User: Which surface of the transcriptional repressor FrmR does this minibinder cover?

Target sequence: MDYDRKMKNRVSRIEGQLRGILRMMEEGQDCRDVITQLSAARSAIDRTIGVVVSSNLIDCVKEAEQNGDGQTEELVKEAVNLLVKSR

Starting binder: SNAQKEAFEDAKEVMESKGIDVSDISIEEVKEELKKIAEKVGVDFDELMKGSNYEARDKVVKEALKIMMGEGNSRAIKVLLLGILLLILLQ

The predicted pose of the binder on its target:
Amino acid sequence: MDYDRKMKNRVSRIEGQLRGILRMMEEGQDCRDVITQLSAARSAIDRTIGVVVSSNLIDCVKEAEQNGDGQTEELVKEAVNLLVKSR
Amino acid sequence: SNAQKEAFEDAKEVMESKGIDVSDISIEEVKEELKKIAEKVGVDFDELMKGSNYEARDKVVKEALKIMMGEGNSRAIKVLLLGILLLILLQ
């Protein structure tokens, strides 16, 4: 799959968030503040997973249009399978 | 809700990154279409839009894909795709 700059930027921001959390731990900041930031990073990861799945689904739909009805059902099943695995 | 609006903007961004112009489609239009599909498959729309019920989401996504494959109208296809992506990104 081709990952565009915006998708890679989402991961780069998560990387920065995690480095910031490590600095908070090293400074001995309050655990509630650390947990809040960990939760924010988790949410960003979840959203990034969704974007990757969504991008792949659009690719599957485009391939289905090119290949006609017989392969369309298989590609849709693969896309649904990816949604199940994104849980 | 704010979560729904954020997910919708991400859905539009994904569509646009694939060369699909969806600038003229509102979240309200997409939600109305999702509500019709939810009713058809016996899923509560309010429960669907919470984003935490994967069985409800998967059922609606599956039906939306089936409708889309039989749809010839380009704008209707875009609305259905945005609806599917919105549901994926609510998780």

Model: It covers a mostly helical surface, running from a basic patch at target K6, R10 and R47, across a largely nonpolar stretch between G50 and L83, to R87 at the chain's end. Binder helix 1 brings acidic side chains to the patch, while helices 4 and 5 supply much of the hydrophobic packing. All structures and binding effects here are model predictions, so experiments might show something different.

User: What does A7Q+L65F do to the starting binder?

Model: It makes a poorer predicted binder. Binder L65 rests against target V76, and phenylalanine also reaches L57, L75 and A79. However, binder M68 loses target V61 and binder L81 loses target I58, so the ring may displace nearby packing. Binder Q7 finds no lasting partner, and its share in the result is unclear. The start remains the working design.

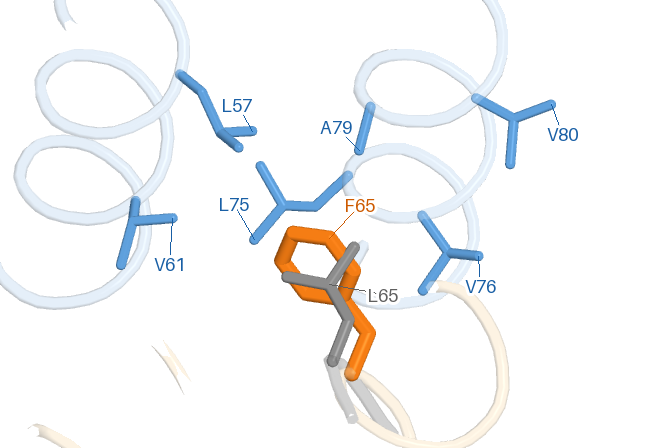
L65F near target L57, L75, V76 and A79, with the old side chain gray, the new one orange and target residues blue. The close-ups each come from a single predicted structure, whose polar contacts are dashed; the text goes by what most predictions agree on, which may be fewer bonds.

User: How about D58E+I77R?

Model: This variant is a better predicted binder and becomes the working design. Binder I77 has no stable contact, whereas arginine forms a salt bridge with target E65. Binder E58 gives up the aspartate's bridge to target R87 and lies against V80. The new charge pair plausibly helps, though the swaps are not tested separately.

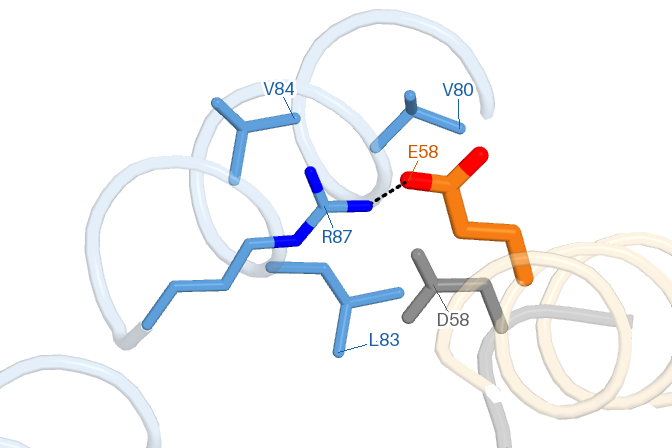
D58E beside target V80, L83, V84 and R87.

User: What happens with E6F+K18R+L65P?

Model: The result is a poorer predicted binder, so the swaps are dropped. Binder F6 meets target R47, and binder R18 keeps the lysine's salt bridge to target D59. Proline at binder 65 holds target V76 but loses L75. Lacking a backbone amide hydrogen, it may also disturb helix 4.

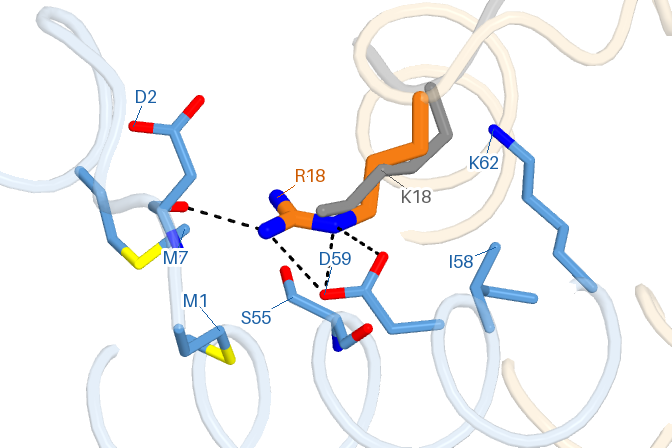
K18R with target D2, S55, I58, D59 and K62.

User: And K62S+L89K?

Model: That is a far poorer predicted binder, and neither swap stays. Binder K62 lies along target V76 and V80, which serine hardly reaches. Binder L89 covers target G50 and V51, while lysine only grazes them. A charged group probably suits that nonpolar spot badly.

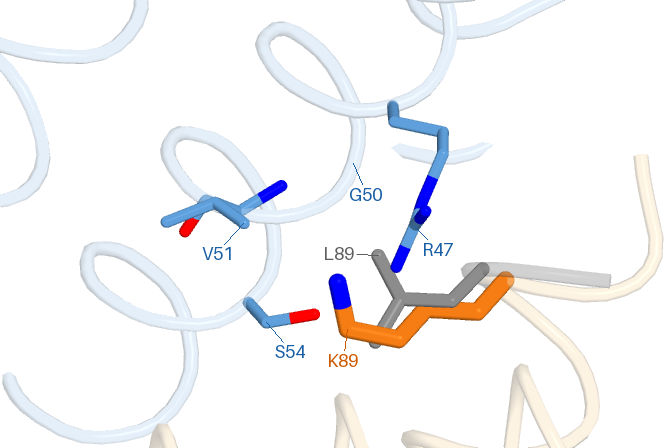
L89K facing target R47, G50, V51 and S54.

User: How does L65Q+L89M fare?

Model: It too is a much poorer predicted binder than the working design. Methionine at binder 89 still covers target G50 and V51. Glutamine at binder 65 keeps target V76 but loses L75, and binder M69 parts from target A64 and L75. A polar amide may loosen this hydrophobic cluster, although the flexible methionine could also contribute.

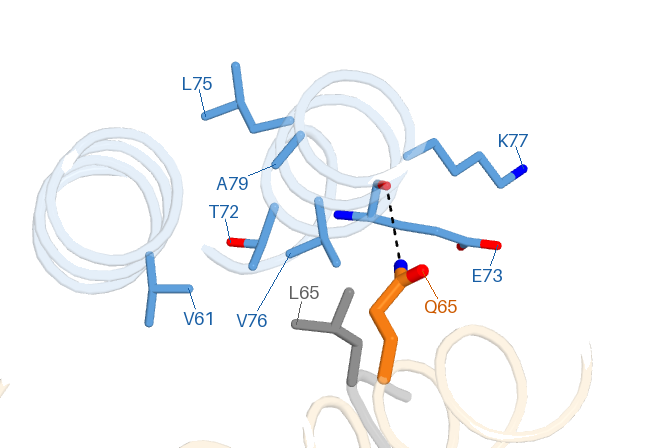
L65Q among target V61, L75, V76 and A79.

User: What comes of V14Y+Y54Q?

Model: A far poorer predicted binder, which is set aside. In the working design, binder V14 fits against target V51, S54 and S55, and binder Y54 against target R87. Neither replacement can be placed reliably, so no new contacts explain the result. Crowding by tyrosine at binder 14 is only a guess.

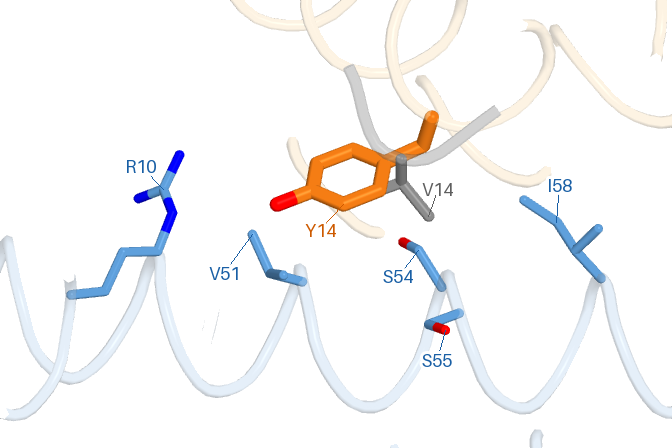
V14Y near target V51, S54 and S55.

User: What about E58D+K62L+I88T?

Model: Predicted binding is about the same, and the working design stands. Binder D58 regains the bridge to target R87. Meanwhile, binder L62 keeps target V80 but not V76, and the smaller binder T88 keeps target V53 but not L83. The gains and losses may cancel.

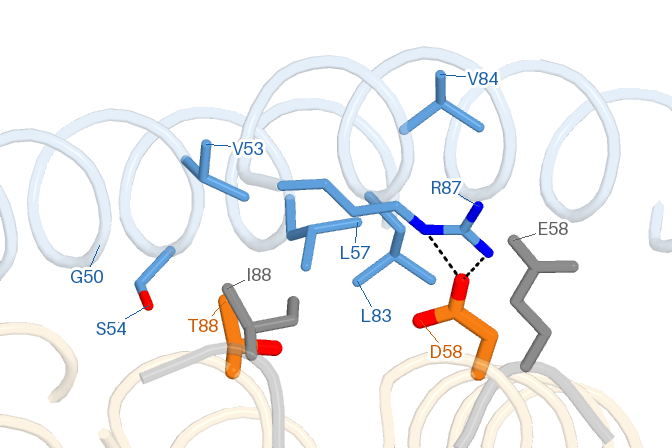
I88T and E58D with target V53, L83 and R87.

User: And E58D+L65A?

Model: This pair gives a poorer predicted binder and is not kept. Alanine at binder 65 only brushes target V76, where leucine touches both L75 and V76. Binder D58 shifts from target V80 to V84, with no bridge to R87 here. Since E58D also appears in an equally good variant, the missing leucine bulk is the likelier cause.

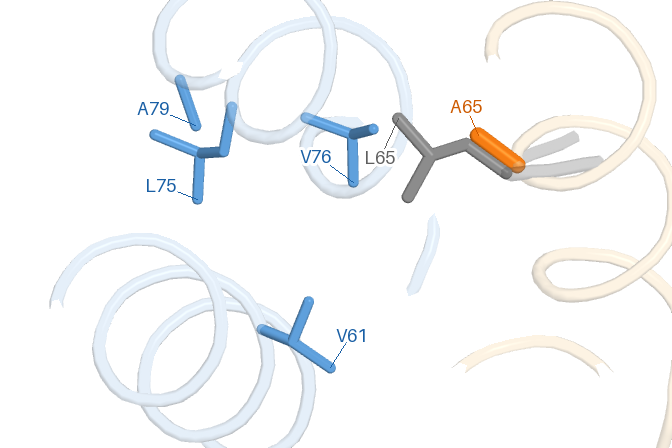
L65A opposite target V61, L75, V76 and A79.

User: Where does D10R+L85D+I88M land?

Model: It is a poorer predicted binder than the working design. Binder D10 bridges to target R10 and R47, so arginine sets positive charge beside positive charge. Aspartate at binder 85 hydrogen-bonds to target S54 but loses the leucine's contact with I58. Binder M88 adds target A79 and L82, apparently without making up the difference.

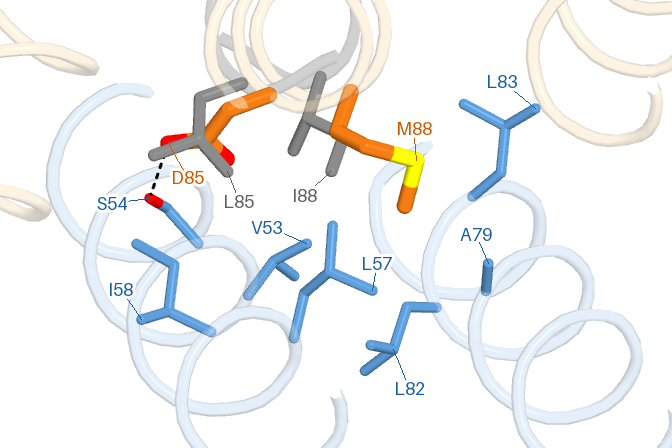
I88M and L85D with target V53, S54, I58, A79, L82 and L83.

User: What does I27E+K62L+R77I do?

Model: It yields a poorer predicted binder and is discarded. Binder position 27 has no lasting target contact either way. Leucine at binder 62 fails to hold target V76 and V80 here, and isoleucine at binder 77 removes the bridge to target E65. That supports a role for the bridge without isolating it.

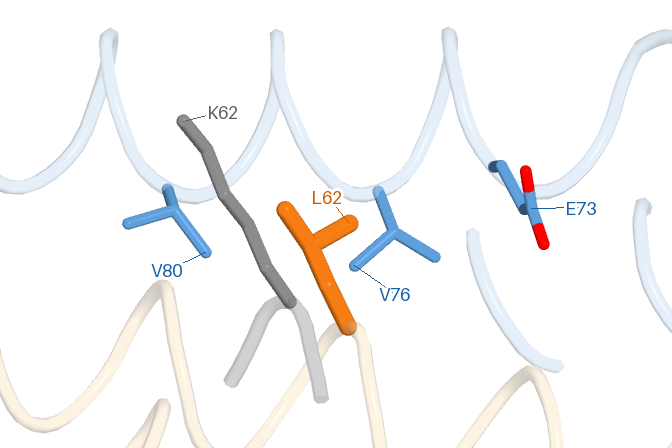
K62L near target E73, V76 and V80.

User: How about K62R+L65F+L85Y?

Model: This variant is a far poorer predicted binder, so the working design holds. Binder R62 retains target V76 and V80, while binder F65 trades target L75 for V61 and A79. Tyrosine at binder 85 hydrogen-bonds to the backbone of target S54 and I58 but loses the leucine's packing against I58. These contacts hardly explain so large a drop, though two added rings may fit badly.

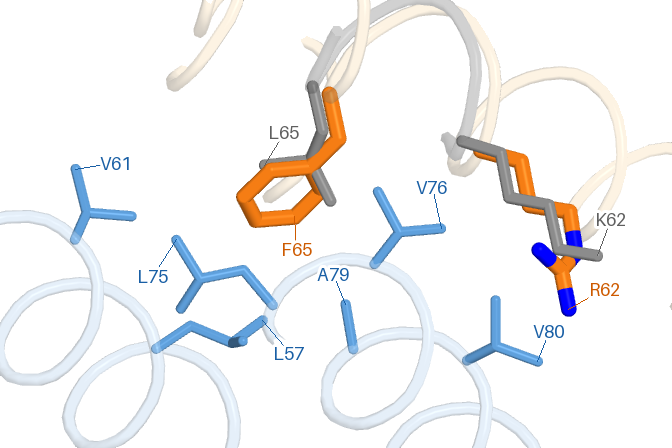
L65F and K62R with target V61, L75, V76, A79 and V80.

User: What happens with Y54D+M68L+L85V?

Model: A better predicted binder results, and all three swaps enter the working design. Aspartate at binder 54 adds a salt bridge to target R87, which tyrosine only leans on. Binder L68 keeps target V61, and binder V85 keeps target S54 and I58. Elsewhere, binder E13 regains a bridge to target K6. Added charge pairing with packing preserved is a plausible reason, but no single swap can take the credit.

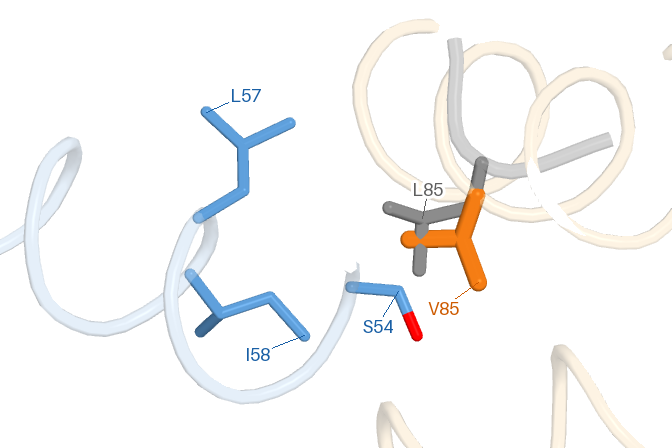
L85V beside target S54, L57 and I58.

User: And D10H+S17G?

Model: That makes a poorer predicted binder, and both swaps are left behind. Histidine at binder 10, usually uncharged, loses the bridges to target R10 and R47, and binder E13 lets go of target K6. Binder S17 only skims target D4, so glycine removes little contact, though it may destabilize helix 1.

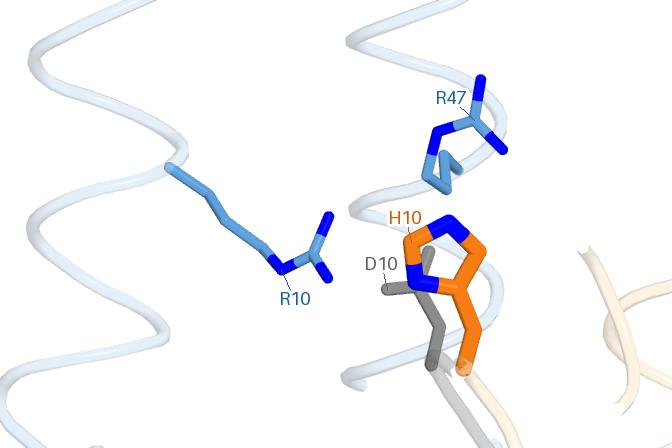
D10H facing target R10 and R47.

User: How does R57E+L65I+L90Q compare?

Model: It is a comparable predicted binder and is not adopted. Glutamate at binder 57 replaces a like-charge encounter with target R87 by a salt bridge, but binder D54 loses its own, perhaps cancelling the benefit. Binder Q90 lacks the leucine's backbone hydrogen bond to target R87. Isoleucine at binder 65 keeps target L75 and V76 and adds A79.

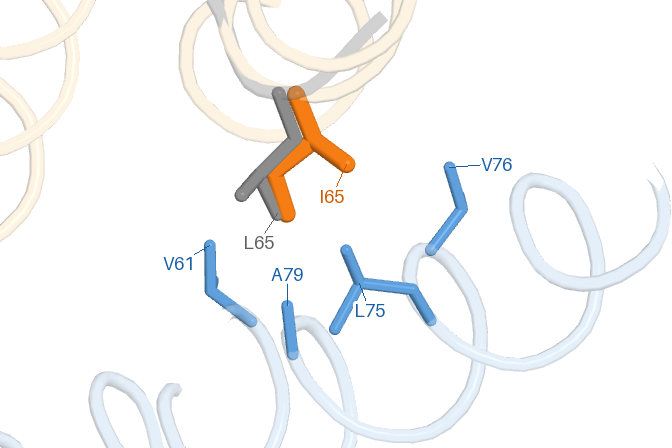
L65I among target V61, L75, V76 and A79.

User: What about K62A+Q91N?

Model: Predicted binding is essentially unchanged, so the working design stays. Alanine at binder 62 gives up most contact with target V76 and V80. Asparagine at binder 91 hydrogen-bonds to target R87, which glutamine scarcely meets. Either the effects offset or neither matters much.

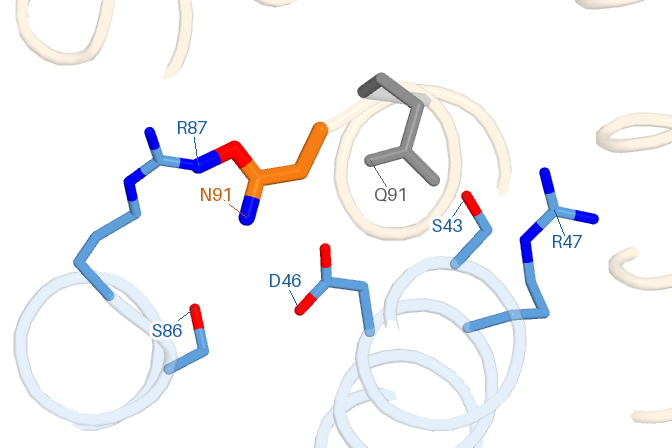
Q91N near target S43, D46, R47 and R87.

User: And E6K+A7E+E13K?

Model: This is a poorer predicted binder and is not carried forward. Binder E13 bridges to target K6 and R10, whereas lysine finds no partner and is probably repelled. Binder positions 6 and 7 lose only glancing contact with target R47, but binder D10 also loses its bridge to target R10.

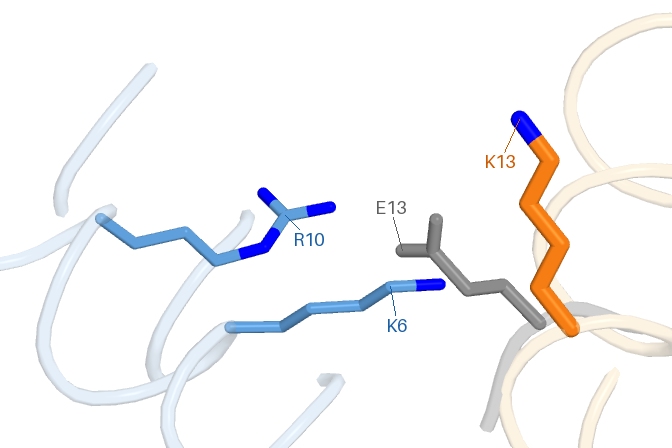
E13K opposite target K6 and R10.

User: Which design is best overall?

Model: The one carrying Y54D+D58E+M68L+I77R+L85V. It is a far better predicted binder than the start, with a confidently modelled interface.

Final sequence: SNAQKEAFEDAKEVMESKGIDVSDISIEEVKEELKKIAEKVGVDFDELMKGSNDEAREKVVKEALKILMGEGNSRARKVLLLGIVLLILLQ

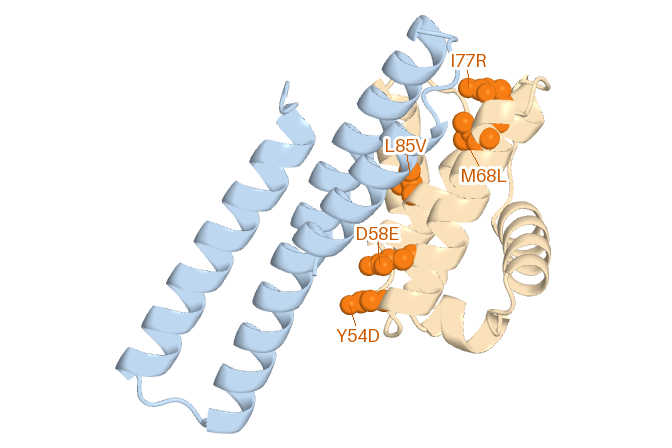
The whole final complex, with the target pale blue, the binder pale orange and side chains that differ from the start as orange spheres.

User: What does this target want from a binder?

Model: The predictions favor a hydrophobic center bordered by complementary charges, although grouped swaps leave each position's role an inference. At the border, they favor acids at binder 10 and 13 for target K6, R10 and R47, arginine at binder 77 for target E65, and an acid such as binder D54 near target R87. Binder K18 also pairs with target D59.

In the center, they favor moderately sized aliphatic side chains: leucine or isoleucine at binder 65 against target L75 and V76, valine or leucine at binder 85 against target S54 and I58, leucine at binder 89 over target G50 and V51, and valine at binder 14. Binder 62 appears more tolerant.

They disfavor variants that remove or reverse the charge at binder 10 or 13, put aromatic rings at 14, 65 or 85, add charge at 85 or 89, or place alanine, proline or glutamine at 65.